# Side-chain swaps in a minibinder against a Sphingobium DUF86 protein

The target is a DUF86 domain-containing protein from Sphingobium. Its site is a largely nonpolar helical surface bordered by aspartate-bearing loops and an arginine.

Target sequence: MRIADRDANRLELILQLIADIERRLATMTIEMFLADRDERDLTAYRLATIGEETRQLSDALKNRHDLPWIQIYGMRNVVFHDYVSVDPDLIWGVAKSRLAALEAMCRAELDQHPS

Starting binder, 74 residues: MEARLRRQIAQLYRDAAQVYDPEYREIAFRKVRGAERRVDAGEVTDELARKVLSHLVFIGWFGPDTAAERAARQ

All structures and binding outcomes here are computed rather than measured, and may be mistaken.

Initially, binder helix 3 lays Phe58, Trp61 and Phe62 across a patch that includes target Met75, Leu90 and Val94. Around it, basic binder residues pair with target Asp82, Asp87 and Asp89, and acidic ones with target Arg98. Each variant alters the running best, beginning with this binder.

## 1. K31N, H55R and F62E

Carrying K31N, H55R and F62E, the binder is predicted to attach far less firmly. No reliable pose emerges. Binder Lys31 normally pairs with target Asp87 and Asp89, while binder Phe62 covers target Leu90 and Val94. Losing those pairs and burying a carboxylate could both hurt, though the swaps cannot be separated.

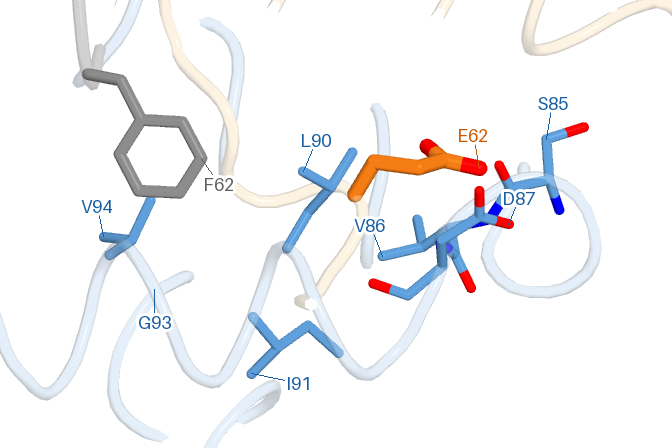
F62E overlaid on the earlier pose near target Leu90 and Val94, with the old side chain gray, the new orange and target residues blue. Dashes in these pictures mark polar contacts in a single prediction; the text follows the consensus of the predictions, so the two can differ.

## 2. D21E, E47N and A72L

According to the prediction, D21E, E47N and A72L make the binder far better at holding the target. None of the replaced residues makes a stable contact. Now the longer binder Glu21 forms a salt bridge with target Arg98, and binder Leu72 rests on target Ala100 and Ala101, while binder Asn47 stays uninvolved. Either new interaction may contribute. This becomes the running best.

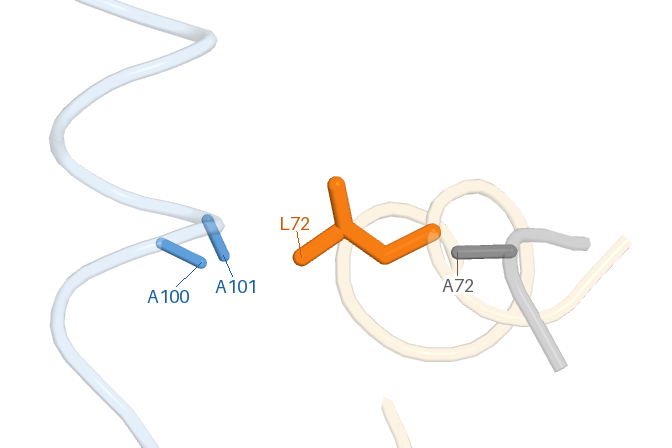
A72L beside target Ala100 and Ala101.

## 3. A68F

With A68F, predicted affinity falls far below the running best. Binder Ala68 grazes target Asp66, Leu67 and Ala101, whereas phenylalanine finds no lasting contact. The neighbouring binder Thr66 and Ala67 also lose their hold on target Asp66, suggesting that the ring does not fit.

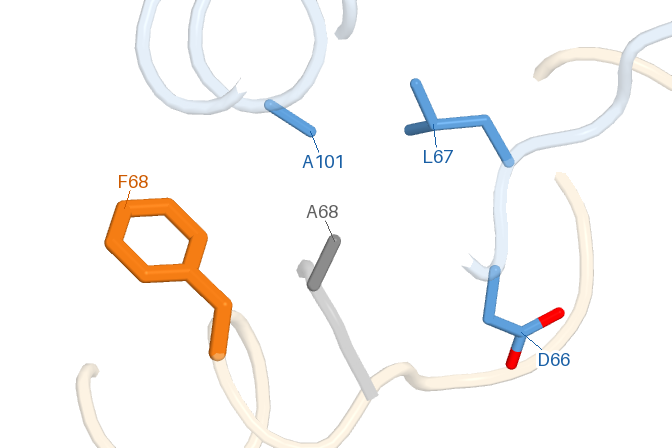
A68F with target Asp66, Leu67 and Ala101.

## 4. Y24F and F58S

Y24F and F58S push modelled binding sharply downward. In the running best, binder Tyr24 lies against target Gly93 and Ser97, and binder Phe58 against target Met75, Val86, Leu90 and Ile91. The variant cannot be placed confidently, so the roles of the missing hydroxyl and the missing ring remain unresolved.

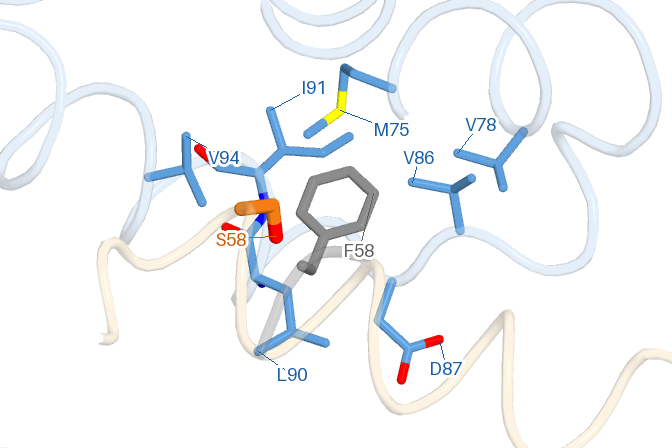
F58S overlaid on the earlier pose near target Met75, Val86 and Leu90.

## 5. H55Y, F58L and E69D

Carrying H55Y, F58L and E69D, the binder is expected to attach less firmly. Its Tyr55 meets target Asp87 and Leu90 more fully than histidine does, but its Leu58 misses target Val86 and Ile91, and its Asp69 scarcely reaches target Arg98. Binder Ser54 also loses its hydrogen bond to the target Ser85 backbone.

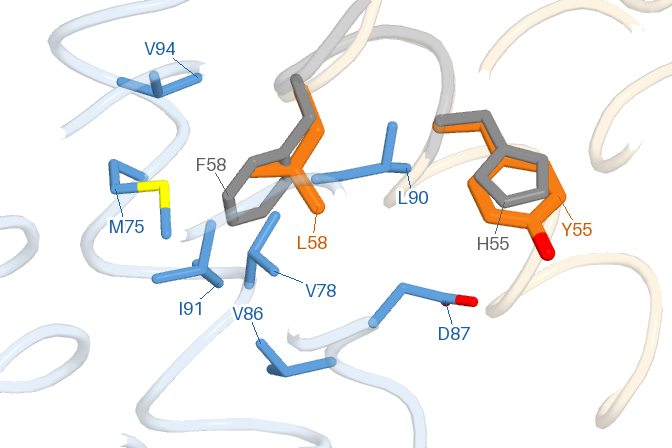
F58L and H55Y with target Met75, Asp87 and Leu90.

## 6. F62L

The prediction has F62L making the binder better at holding the target. Leucine trades the ring's contact with target Leu90 for target Val94, keeping contact with target Gly93 and the backbone hydrogen bond to target Arg98. A smaller, branched hydrophobe may sit more comfortably against this helix. The swap joins the running best.

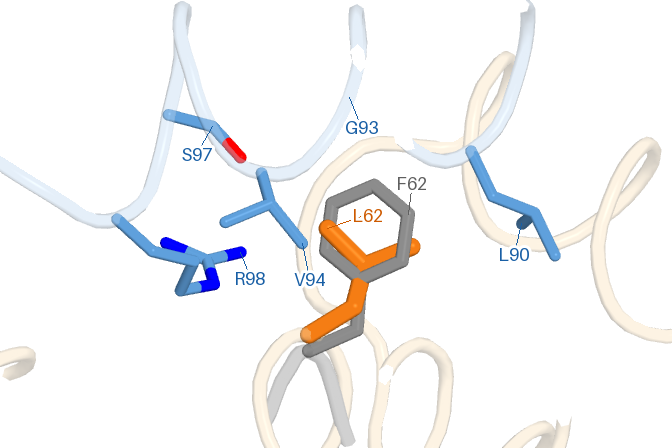
F62L against target Leu90, Gly93, Val94 and Arg98.

## 7. E69D

With E69D, computed affinity roughly matches the running best. The shorter acid stops packing against target Arg98 but retains the salt bridge, which may suffice even though binder Glu21 loses its own. The swap is not carried forward.

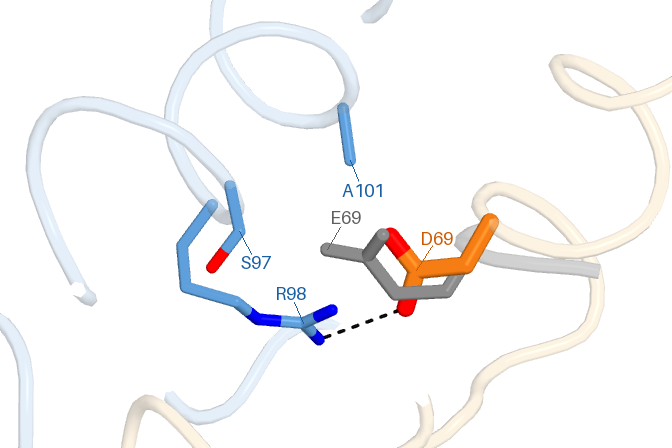
E69D near target Ser97, Arg98 and Ala101.

## 8. E21D and T66R

E21D and T66R push predicted binding downward. Binder Thr66 hydrogen-bonds to the backbone of target Asp66, a residue its arginine replacement only brushes. Binder positions 21 and 69 also both lose their salt bridges to target Arg98. Either disruption could explain the decline.

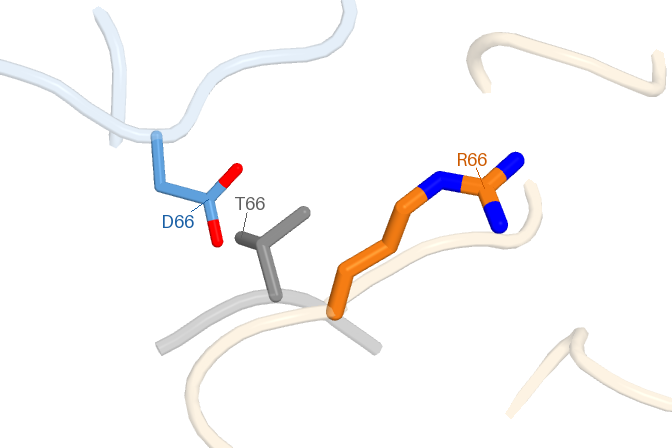
T66R beside target Asp66.

## 9. S54N, F58A and L72M

Bearing S54N, F58A and L72M, the binder is predicted to attach much less firmly. Its Asn54 hydrogen-bonds to target Asp82 instead of Ser85, its Ala58 retains only target Leu90, and its Met72 leaves target Ala100 and Ala101. Reduced nonpolar packing in separate regions plausibly contributes.

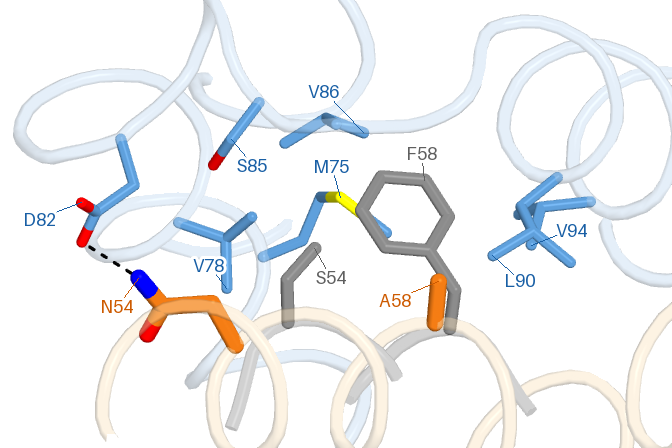
F58A and S54N with target Met75, Asp82, Ser85 and Leu90.

## 10. T66Y

According to the prediction, T66Y makes the binder far worse at holding the target. The pose changes: whereas threonine engages target Asp66, tyrosine hydrogen-bonds to target Asp89 and lies against target Leu90 and Gly93. These new contacts apparently cannot replace the original arrangement.

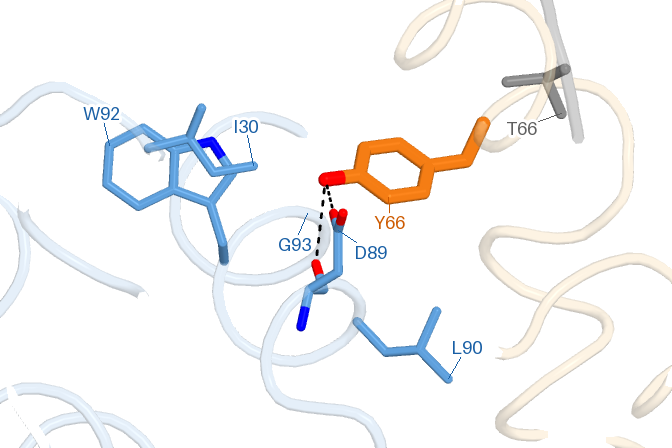
T66Y near target Asp89, Leu90 and Gly93, with the old binder overlaid on the new pose.

## 11. K51W

With K51W, modelled affinity drops far below the running best. Binder Lys51 forms a salt bridge with target Asp87 and a hydrogen bond to the target Ser85 backbone. Tryptophan makes neither, and binder Ser54 also releases target Ser85. A flexible cation appears to suit this acidic loop better than a bulky ring.

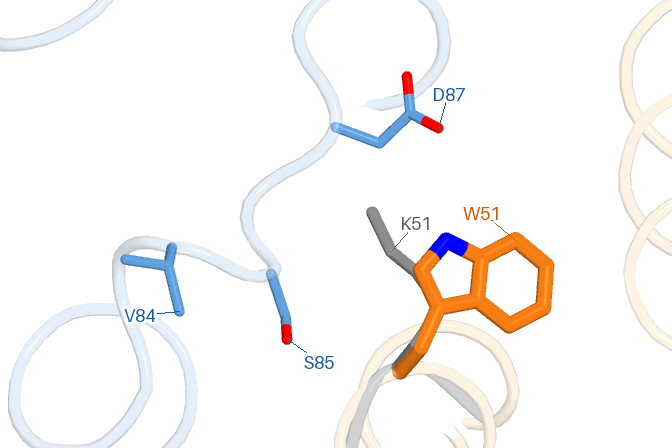
K51W beside target Val84, Ser85 and Asp87.

## 12. R50N

R50N leaves predicted binding essentially where it is. Asparagine still touches target Asp82 but lacks arginine's salt bridge, implying that this pair adds little, perhaps because water competes for both charges. The running best keeps its Arg50.

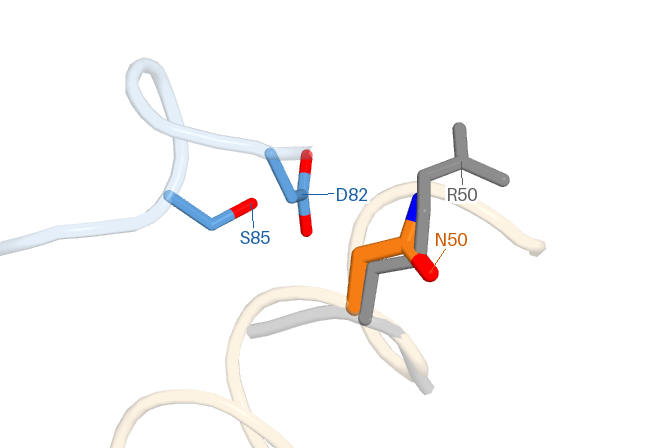
R50N near target Asp82 and Ser85.

## 13. F58R and A68I

Carrying F58R and A68I, the binder is expected to attach far less firmly. Without a dependable pose, any explanation is tentative. Arginine brings charge to the nonpolar patch around target Met75 and Ile91, and isoleucine adds bulk where alanine skims target Leu67.

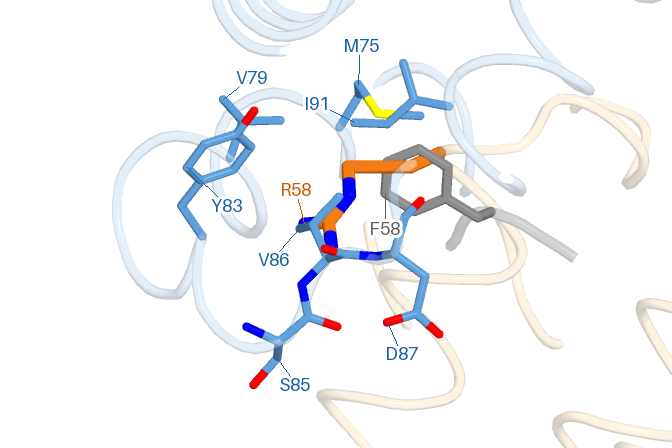
F58R overlaid on the earlier pose near target Met75, Val86 and Ile91.

## 14. R50A and F58P

In the prediction, R50A and F58P make the binder much worse at holding the target. Its Ala50 loses the bridge to target Asp82, and its Pro58 touches only target Leu90. Since variant 12 tolerates losing that bridge, suspicion falls on proline distorting binder helix 3, although that swap is not tested alone.

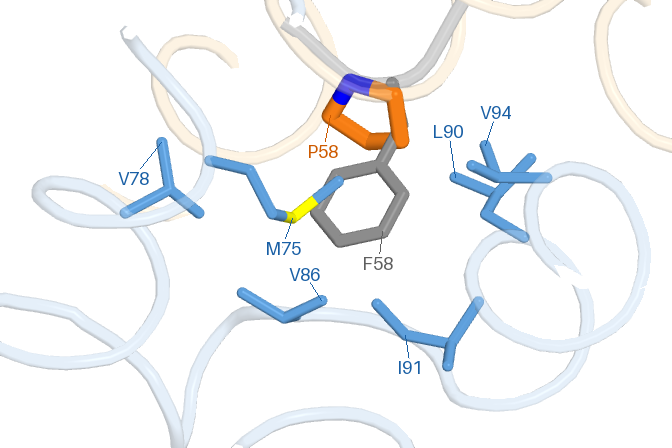
F58P with target Met75, Leu90 and Ile91.

## 15. F58T and P64A

With F58T and P64A, predicted affinity rises above the running best. Of the ring's contacts, binder Thr58 keeps only target Leu90. However, binder Ala64 settles against target Pro68, which proline only grazes, and binder Trp61 and Thr66 gain target Gln71 and Leu67, respectively. A better-seated loop may offset the lost packing, but neither swap can be credited alone. Both are carried forward.

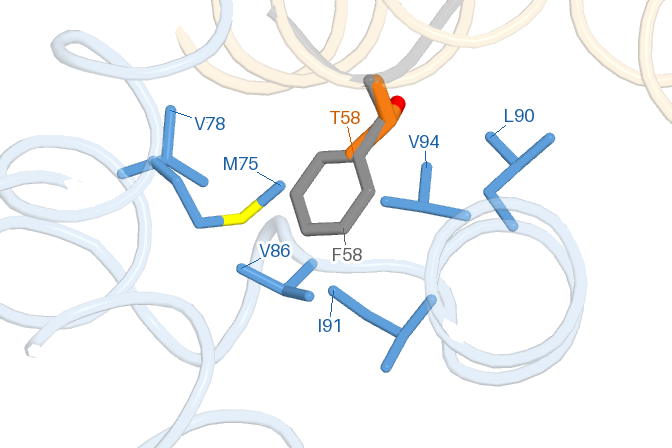
F58T with target Met75, Leu90 and Ile91.

## 16. E21Y, I27K and T66F

E21Y, I27K and T66F push computed binding downward. Binder Tyr21 touches target Ser97 instead of pairing with Arg98, and binder Lys27 keeps target Asp89 but loses Leu90. Binder Phe66 spreads onto target Pro68, Arg98 and Ala101, yet lacks threonine's hydrogen bond. Broader packing seemingly fails to repay these losses.

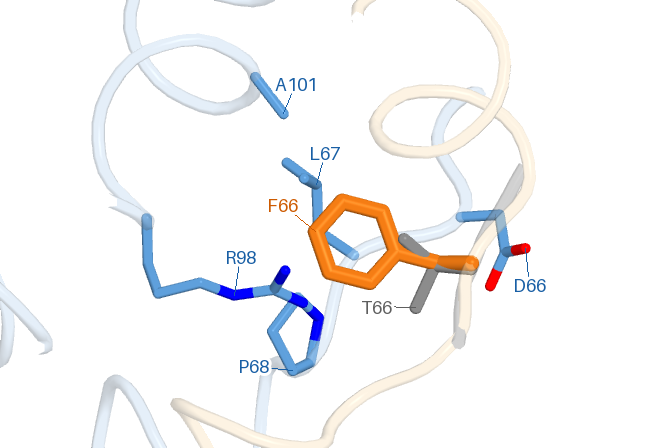
T66F among target Asp66, Leu67, Pro68, Arg98 and Ala101.

## 17. K31Y, R50K and A64G

Bearing K31Y, R50K and A64G, the binder is predicted to attach far less firmly. Its Tyr31 forfeits the salt bridges to target Asp87 and Asp89, its Lys50 touches target Asp82 without bridging, and its Gly64 leaves target Pro68. Binder Lys51 also loses its polar bonds. Weaker charge pairing and a looser loop may both contribute.

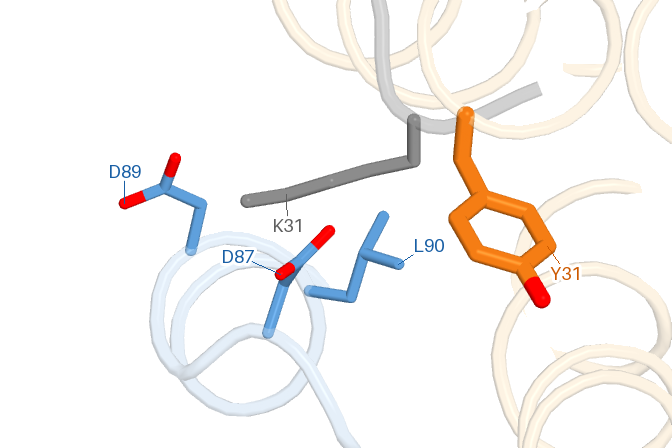
K31Y near target Asp87, Asp89 and Leu90.

## The final design and what the target wants

The overall best is variant 15, which carries D21E, E47N, F58T, F62L, P64A and A72L. It has a confidently modelled interface and is predicted to bind far better than the start.

Final sequence: MEARLRRQIAQLYRDAAQVYEPEYREIAFRKVRGAERRVDAGEVTDNLARKVLSHLVTIGWLGADTAAERALRQ

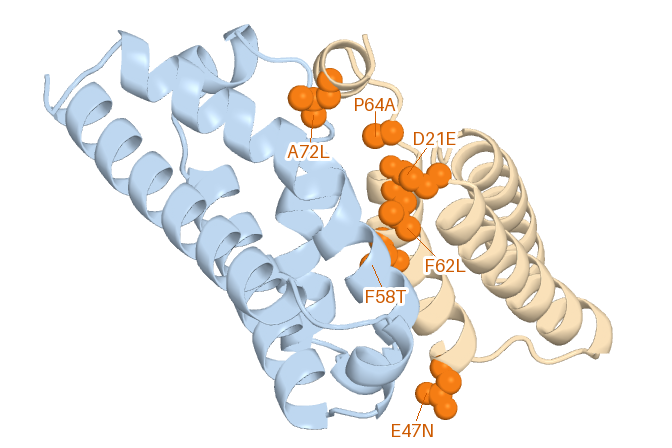
The final complex, with the target pale blue, the binder pale orange and side chains that differ from the start as orange spheres.

The predictions favor a nonpolar centre bordered by complementary charges. Binder Trp61, never varied, spans the surface around target Ile72, Met75 and Val94, and leucine outperforms phenylalanine at binder position 62. Binder position 58 need not be aromatic, since threonine succeeds alongside P64A. Variants with serine, leucine, alanine, arginine or proline there fare worse, but all carry other swaps, and the contacts at that position do not explain the difference.

At the edges, target Asp87 and its surroundings favor lysine at binder position 51 and probably 31, whereas the charge at 50 appears dispensable. Target Arg98 seems to want an acidic partner, supplied by binder Glu21 and either acid at position 69. Binder Leu72 and Ala64 add nonpolar contacts, though their support comes only from combined swaps. Near target Asp66, the predictions favor a hydrogen-bonding threonine at binder position 66 and a small residue at 68. They argue against aromatic bulk at binder positions 51, 66 and 68 and, less certainly, against charge at 58 or 62 and proline within helix 3.